Designing a nanobody against RNA 2',3'-cyclic phosphodiesterase

An aspartate sits on a strand of bacterial RNA 2',3'-cyclic phosphodiesterase, with an arginine, hydrophobic side chains and charged loops nearby. This mixed surface is the nanobody's target.

Target sequence: MSLPCNPEGLRRLFLAVWPADAECRQLAELAANVAGRRRVRDANLHLTLVFLDATDAERLAAYETALAGLMVPTLVLILDRYGYWPRSRILWLGCSETPPALVDLVADLHRRLRGCGFSPEQRAFQAHVTLARNFPGPAPKQAPTASVHWPIEEVALVESLQGETGSYYRVVRSWPAGCSGG

Starting nanobody: DVQLVESGGGLVQPGGSLRLSCAASGFTFSDYLMSWFRQAPGKEREFIGAISAGSGNKYYAVSEKGRFTISRDNSKNTLYLQMNSLRPEDTAVYYCAARPFWFQEDTGEAIYYWGQGTLVTVSS

Predicted starting complex, target first:
């Protein structure tokens, strides 16, 4: 049976920050060490900011207009703790301290998207990178052997697609950090 | 544990309206994205629309935009489909479906739970 994310004329979209090769390798090594074959594929490692889900062409155009001129702050994420969500069975890597600039970025994204009819989740933003799905738990008791220091260079609008071996992602558009060079 | 029970189907004349209900149990309803699908005789099951969990964002197949309205009542654990201006080609078994809606997560590989369906026949 087809999933709702694949209906004709609808695209499954989200806003995210995507790791560069160096950060991706560090995340992939952590995921391999703790989750083995249940780990997310290297190419799929990311940090979701807002999940838009099914989006038609009219909504997409409205979202892109609402995000015109988005100011992406210069910041570095420090991913230094494991977490586990037992209902979704997701093992993740997150921040002991979420940067206020990242929280403000998500709040700005929500404000802009509300202006074009999107209803953001009311639960507080949780900065995390999914390391494994269908993970039996619990999270590792030991902290990660090394923190991942991840400079944010852009926000991406990303499409979730289904391939022969599961989900894969395609960047549709991006907004660079506003203070590059500083 | 998860059960979805559709109701409200029946025989209706062209141009008429019908409201389908789907009663859900066995899970925290507000944590699930709810969907309607239909299957006409001899055809593949097709997506009609979905409504996200807590935030209530609605998504429709392009062909059904404007005639059908999806809604949910979390206090009653019930999903609804209001169908207006019905046509003979809307004749099908209508299915309620649910998948987990994980906060800030793509659930592309999540397993759907399905109801048994309710028959809608649009005929003179």
């Amino acid at each position: 049976m087809s999933l709702p994310c694949n209906p004709e004329g609808l695209r499954r979209l989200f806003l995210a920050v995507w790791p560069a090769d160096a950060e991706c390798r560090q995340l992939a090594e952590l995921a391999a060490n703790v989750a083995g074959r249940r780990r997310v594929r290297d190419a799929n490692l990311h940090l979701t900011l807002v999940f838009l889900d099914a989006t038609d062409a009219e909504r997409l155009a409205a979202y892109e207009t609402a995000l015109a001129g988005l100011m992406v702050p210069t910041l570095v994420l420090i991913l230094d703790r494991y977490g586990y969500w037992p209902r979704s069975r997701i093992l993740w890597l997150g921040c002991s301290e979420t940067p206020p600039a990242l929280v403000d970025l998500v709040a700005d994204l929500h404000r802009r998207l509300r202006g074009c009819g999107f209803s953001p989740e009311q639960r507080a933003f949780q900065a995390h990178v999914t390391l494994a799905r269908n993970f039996p738990g619990p999270a590792p008791k030991q902290a990660p052997t090394a923190s991942v220091h991840w400079p944010i260079e852009e926000v991406a609008l990303v499409e979730s697609l289904q391939g022969e071996t599961g989900s894969y992602y395609r960047v549709v558009r991006s907004w660079p950090a506003g203070c590059s060079g500083g | 544990d998860v059960q979805l029970v559709e109701s409200g189907g029946g025989l209706v004349q062209p141009g008429g309206s019908l409201r389908l209900s789907c009663a859900a149990s066995g899970f925290t309803f507000s944590d699930y994205l709810m969907s309607w699908f239909r299957q006409a005789p001899g055809k593949e099951r097709e997506f009609i629309g979905a409504i996200s969990a807590g935030s209530g964002n609605k998504y429709y197949a392009v062909s059904e935009k404007g005639r059908f309205t999806i809604s949910r009542d979390n206090s009653k654990n019930t999903l609804y489909l209001q169908m207006n201006s019905l046509r003979p080609e809307d004749t099908a078994v209508y299915y309620c479906a649910a998948r987990p809606f994980w906060f800030q997560e793509d659930t592309g590989e999540a397993i759907y739970y399905w109801g048994q369906g309710t028959l809608v026949t649009v005929s003179s």

All structures and outcomes here are computed predictions of how well the interface fits, and none has been tested by experiment. Numbering is sequential along each chain and follows no antibody scheme.

Round 1. Q: What follows from changing the binder's arginine 99 to valine, in CDR3? A: A large predicted loss. Arg99 forms a salt bridge with target Asp53, despite lying near target Arg12. With valine, the binder cannot be placed reliably, which suggests that the bridge outweighs the repulsion.

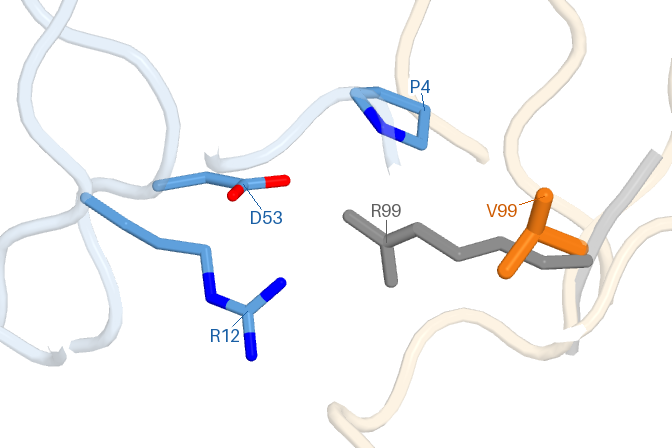
Arginine 99 (gray) to valine (orange), overlaid on the earlier pose, with target Pro4, Arg12 and Asp53 (blue). Here and below, any dashes link polar atoms that lie close in one sampled model; the text goes by what most predictions agree on, which may be fewer bonds.

Round 2. Q: How does tyrosine 59 to proline fare in CDR2? A: It is predicted to be very harmful. Tyr59 hydrogen-bonds to the backbone of target Leu52 and rests against target Ala54. Proline yields no dependable binding arrangement, perhaps because it removes these contacts and strains the backbone.

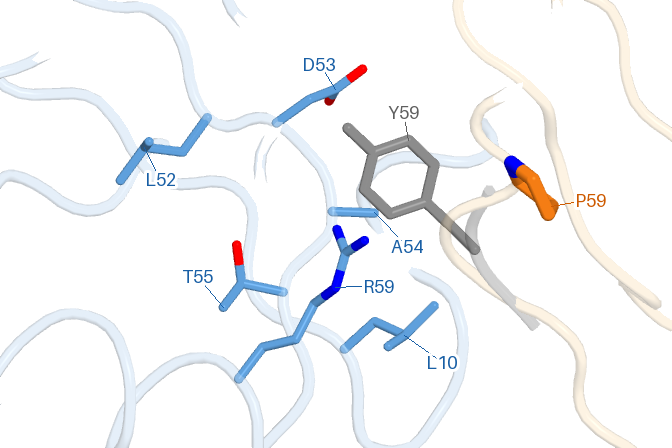
Tyrosine 59 to proline, overlaid on the earlier pose, near target Leu52 and Ala54.

Round 3. Q: What does serine 55 to glycine do in CDR2? A: It is predicted to boost binding. Contact with target Ser119 disappears here, but binder Phe101 now meets target Glu121, and binder Asp106 hydrogen-bonds to target Ser167. Glycine may let the interface resettle. This variant becomes the working design.

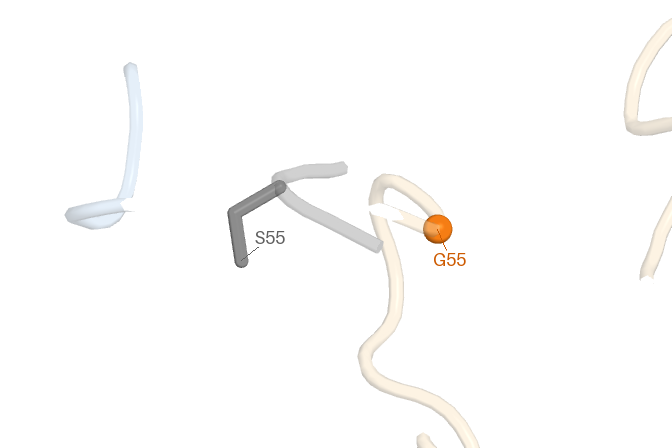
Serine 55 to glycine in the new pose, with no target residue near enough to draw.

Round 4. Q: What about aspartate 106 to proline, in CDR3? A: The predicted effect is neutral. A hydrogen bond to target Ser167 gives way to packing against target Phe14, Thr48 and Phe51, plus a backbone hydrogen bond to target Tyr169. The trade appears even, and Asp106 stays.

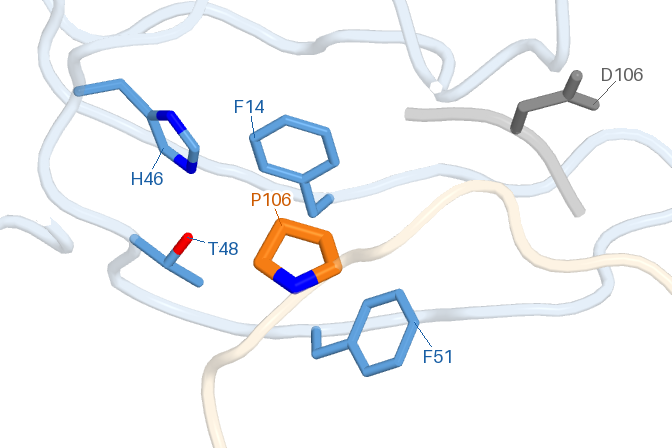
Aspartate 106 to proline in the new pose, beside target Phe14, His46, Thr48 and Phe51.

Round 5. Q: What happens with tyrosine 59 to isoleucine? A: It is predicted to be harmless, though no better. The hydrogen bond to target Leu52 goes, while isoleucine nestles against target Leu10, Ala54, Asp56 and Arg59. Hydrophobic packing seems able to compensate. The working design keeps tyrosine.

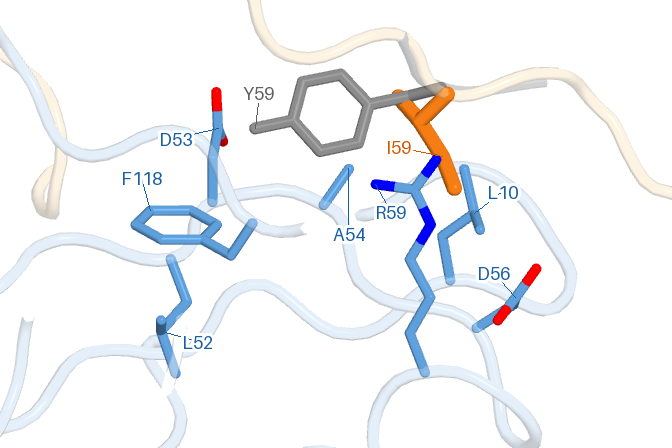
Tyrosine 59 to isoleucine, among target Leu10, Ala54, Asp56 and Arg59.

Round 6. Q: And tyrosine 59 to glutamine? A: The predicted effect is strongly negative. Tyrosine's contacts with target Leu52, Ala54 and Arg59 give way to an uncertain placement of the binder. Since isoleucine is tolerated, the position probably needs a hydrophobic bulk that polar glutamine and compact proline lack.

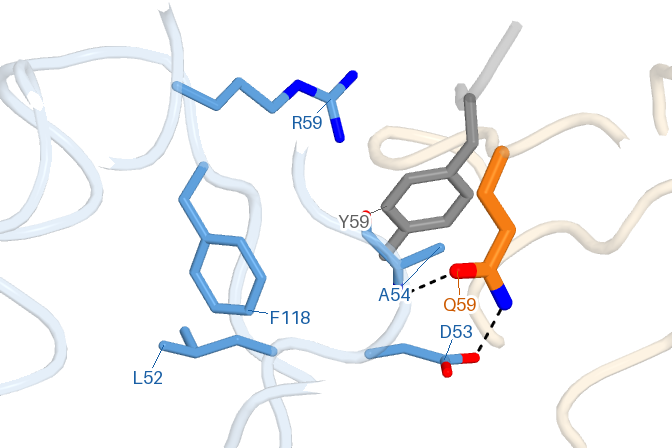
Tyrosine 59 to glutamine, near target Leu52, Ala54 and Arg59.

Round 7. Q: How does phenylalanine 103 to proline fare in CDR3? A: It is predicted to be helpful. Phe103 has no lasting contact in the working design, whereas proline lies against target Glu121 and Arg123, possibly by setting the loop's shape. The binder shifts, and its Gly54, Gln104 and Glu109 gain contacts with target Glu121, Thr48 and Gln162, respectively. Binder Asp106 loses its bond to target Ser167. Proline is carried forward.

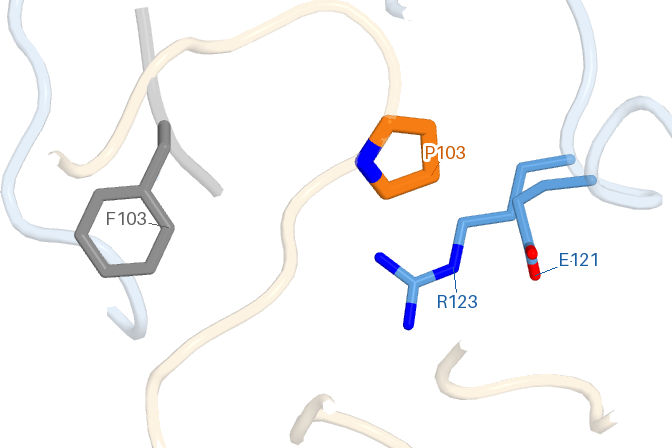
Phenylalanine 103 to proline in the new pose, beside target Glu121 and Arg123.

Round 8. Q: What does alanine 110 to glutamate do in CDR3? A: There is no predicted gain or loss. Neither side chain engages the target consistently, so the added charge apparently finds no partner. Alanine remains.

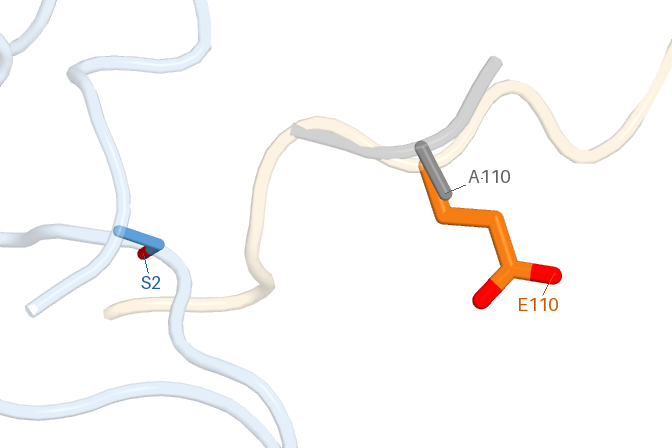
Alanine 110 to glutamate, with target Ser2.

Round 9. Q: What if glycine 54 to serine in CDR2 joins aspartate 106 to proline and threonine 107 to glycine in CDR3? A: Together they are predicted to diminish binding sharply. Ser54 still hydrogen-bonds to target Glu121, and binder position 107 stays marginal. By now, however, Asp106 makes a salt bridge with target Arg12 and hydrogen bonds with target Arg133, Ser160 and Tyr169. Proline replaces these with packing alone. That may cost more than in round 4, although no single change can be blamed.

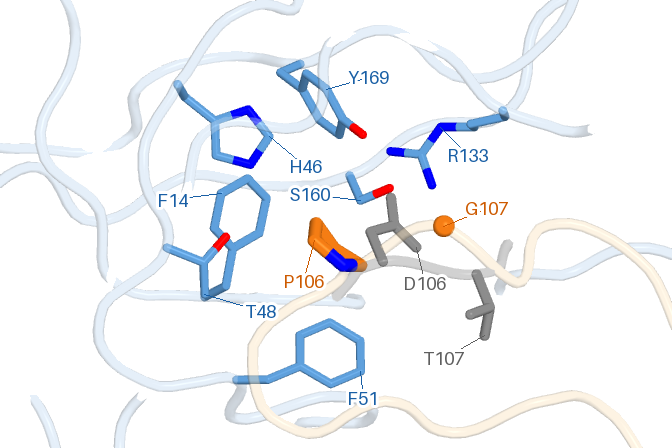
Aspartate 106 to proline and threonine 107 to glycine, near target Phe51, Arg133, Ser160 and Tyr169.

Round 10. Q: What comes of aspartate 31 to arginine in CDR1, with phenylalanine 101 to methionine and glutamine 104 to tyrosine in CDR3? A: A predicted gain. Met101 preserves packing against target Asp53 and Glu121. Binder position 104 leaves target Thr48, Phe125 and Gln126, its new ring and hydroxyl offering packing and a hydrogen bond to target Glu121. Arg31 gives up salt bridges with target Arg87 and Arg123 and sits near the former's positive charge, which looks unfavorable. The binder also moves, bringing its Phe37 to target Glu8 and its Asn57 to target Arg59. Credit cannot be divided, and all three changes enter the working design.

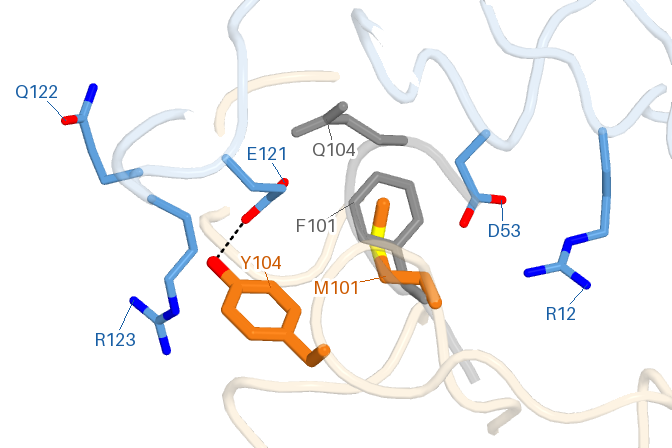
Glutamine 104 to tyrosine and phenylalanine 101 to methionine in the new pose, near target Asp53 and Glu121.

Round 11. Q: How does glycine 54 to tyrosine fare? A: It is predicted to be harmful. Glycine's backbone hydrogen bond to target Glu121 is lost, and tyrosine finds no stable partner, perhaps because its ring fits this turn poorly. A new bond from binder Tyr112 to target Asn6 does not make up the difference.

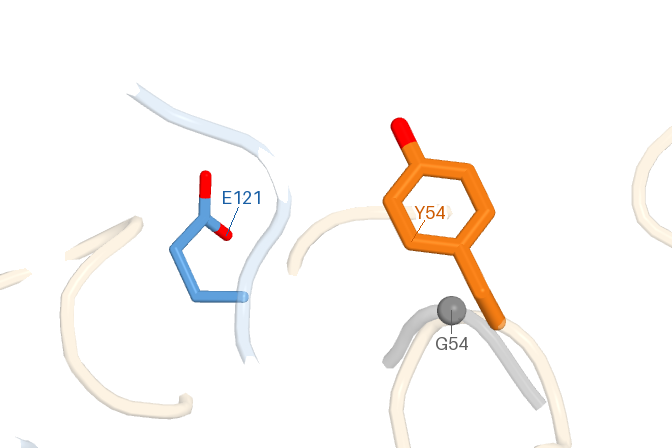
Glycine 54 to tyrosine, with target Glu121.

Round 12. Q: What about alanine 50 to glycine and asparagine 57 to glycine in CDR2, plus glycine 108 to serine in CDR3? A: The predicted loss is large. Beforehand, Ala50 only grazes target Leu10, Asn57 hydrogen-bonds to target Arg59 and Ser119, and the Gly108 backbone bonds to target Gln162 and Ser167. Afterward, no trustworthy pose emerges. Disturbing either set of bonds could be responsible.

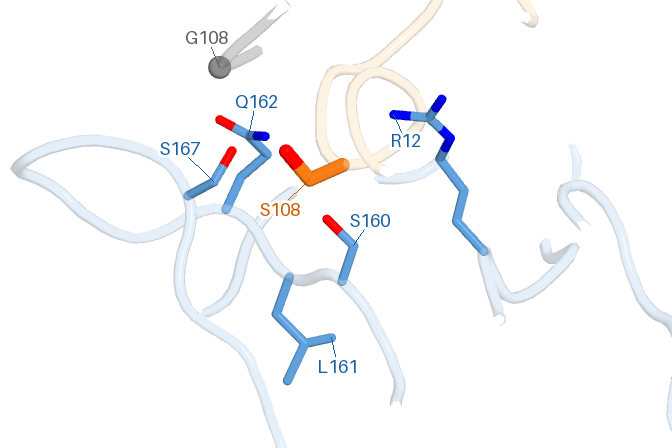
Glycine 108 to serine, overlaid on the earlier pose, near target Ser160, Gln162 and Ser167.

Round 13. Q: What follows from glycine 56 to serine and lysine 58 to tryptophan in CDR2, with threonine 107 to serine in CDR3? A: The set is predicted to be very harmful. These positions at most brush the target, before or after, so their own contacts do not explain the result. Binder Asp106 loses its salt bridge with target Arg133, suggesting an indirect effect.

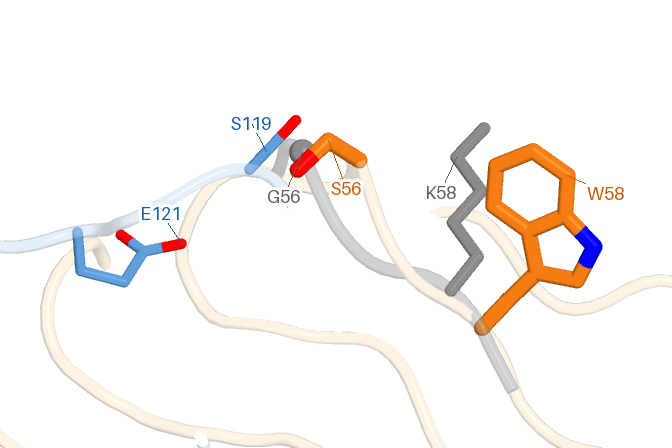
Glycine 56 to serine and lysine 58 to tryptophan, with target Ser119 and Glu121.

Round 14. Q: What does proline 103 to lysine do? A: The predicted effect is negative. Proline fits against target Phe51, Glu121 and Arg123. Lysine keeps only the first of these packing contacts and brings a positive charge near target Arg123, probably causing repulsion. Binder Tyr104 also loses its hold on target Glu121.

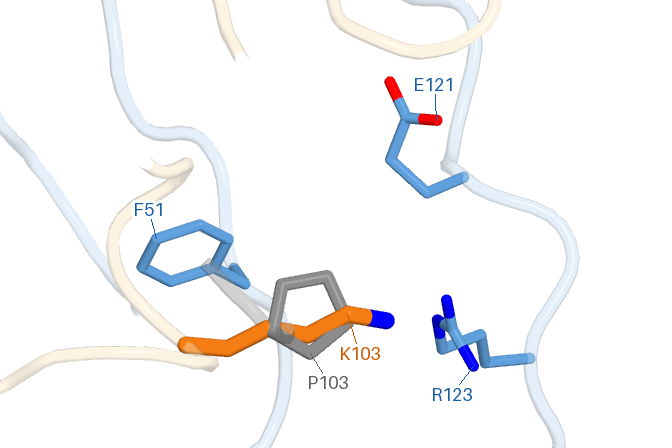
Proline 103 to lysine, among target Phe51, Glu121 and Arg123.

Round 15. Q: How do leucine 33 to valine in CDR1, tyrosine 59 to phenylalanine and aspartate 106 to threonine fare together? A: They are predicted to diminish binding. Binder position 33 stays peripheral. Phe59 retains packing but drops the hydrogen bond to target Ala54, and Thr106 loses the salt bridge and backbone bond to target Arg133. Binder Trp102 trades target Arg12 and Phe14 for target Glu121 and Arg123. Any of these differences may contribute, and the changes are not kept.

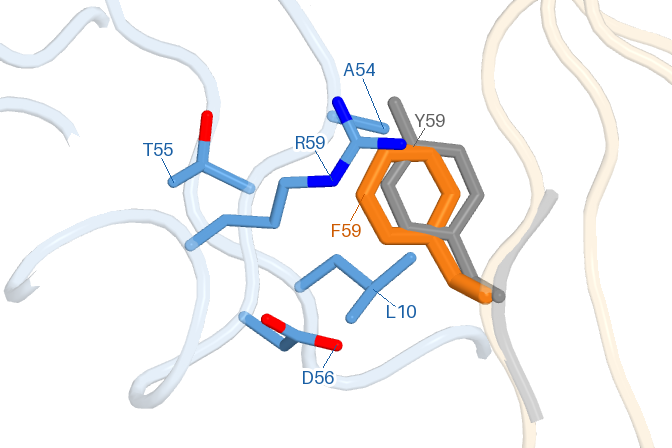
Tyrosine 59 to phenylalanine, near target Leu10, Ala54, Asp56 and Arg59.

The best design overall comes from round 10 and represents a large predicted gain over the start, with a confidently modelled interface. Its new residues are Arg31, Gly55, Met101, Pro103 and Tyr104.

Final nanobody: DVQLVESGGGLVQPGGSLRLSCAASGFTFSRYLMSWFRQAPGKEREFIGAISAGGGNKYYAVSEKGRFTISRDNSKNTLYLQMNSLRPEDTAVYYCAARPMWPYEDTGEAIYYWGQGTLVTVSS

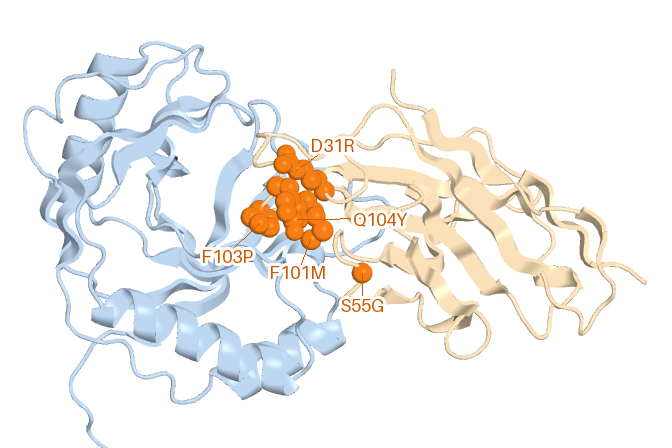
The final complex, with the target pale blue, the binder pale orange and side chains that differ from the start as orange spheres.

What does this target want from a binder? In CDR3, the predictions favor Arg99 pairing with target Glu8 and Asp53, and Pro103 lying against target Phe51, Glu121 and Arg123. Binder Trp102, never itself changed, covers target Arg12, Phe14 and Phe51. Binder Asp106 pairs with target Arg133, although proline is tolerated there in an earlier pose. Binder Met101 and Tyr104 meet target Glu121, but are favored only as a group with Arg31.

In CDR2, the predictions favor glycine at 54 and 55 and hydrophobic bulk, tyrosine or isoleucine, at 59. The hydrogen bonds of binder Asn57 and of Gly108 in CDR3 also look worth preserving. The predictions argue against valine at binder position 99, proline or glutamine at 59, a bulky ring at 54 and a positive charge at 103.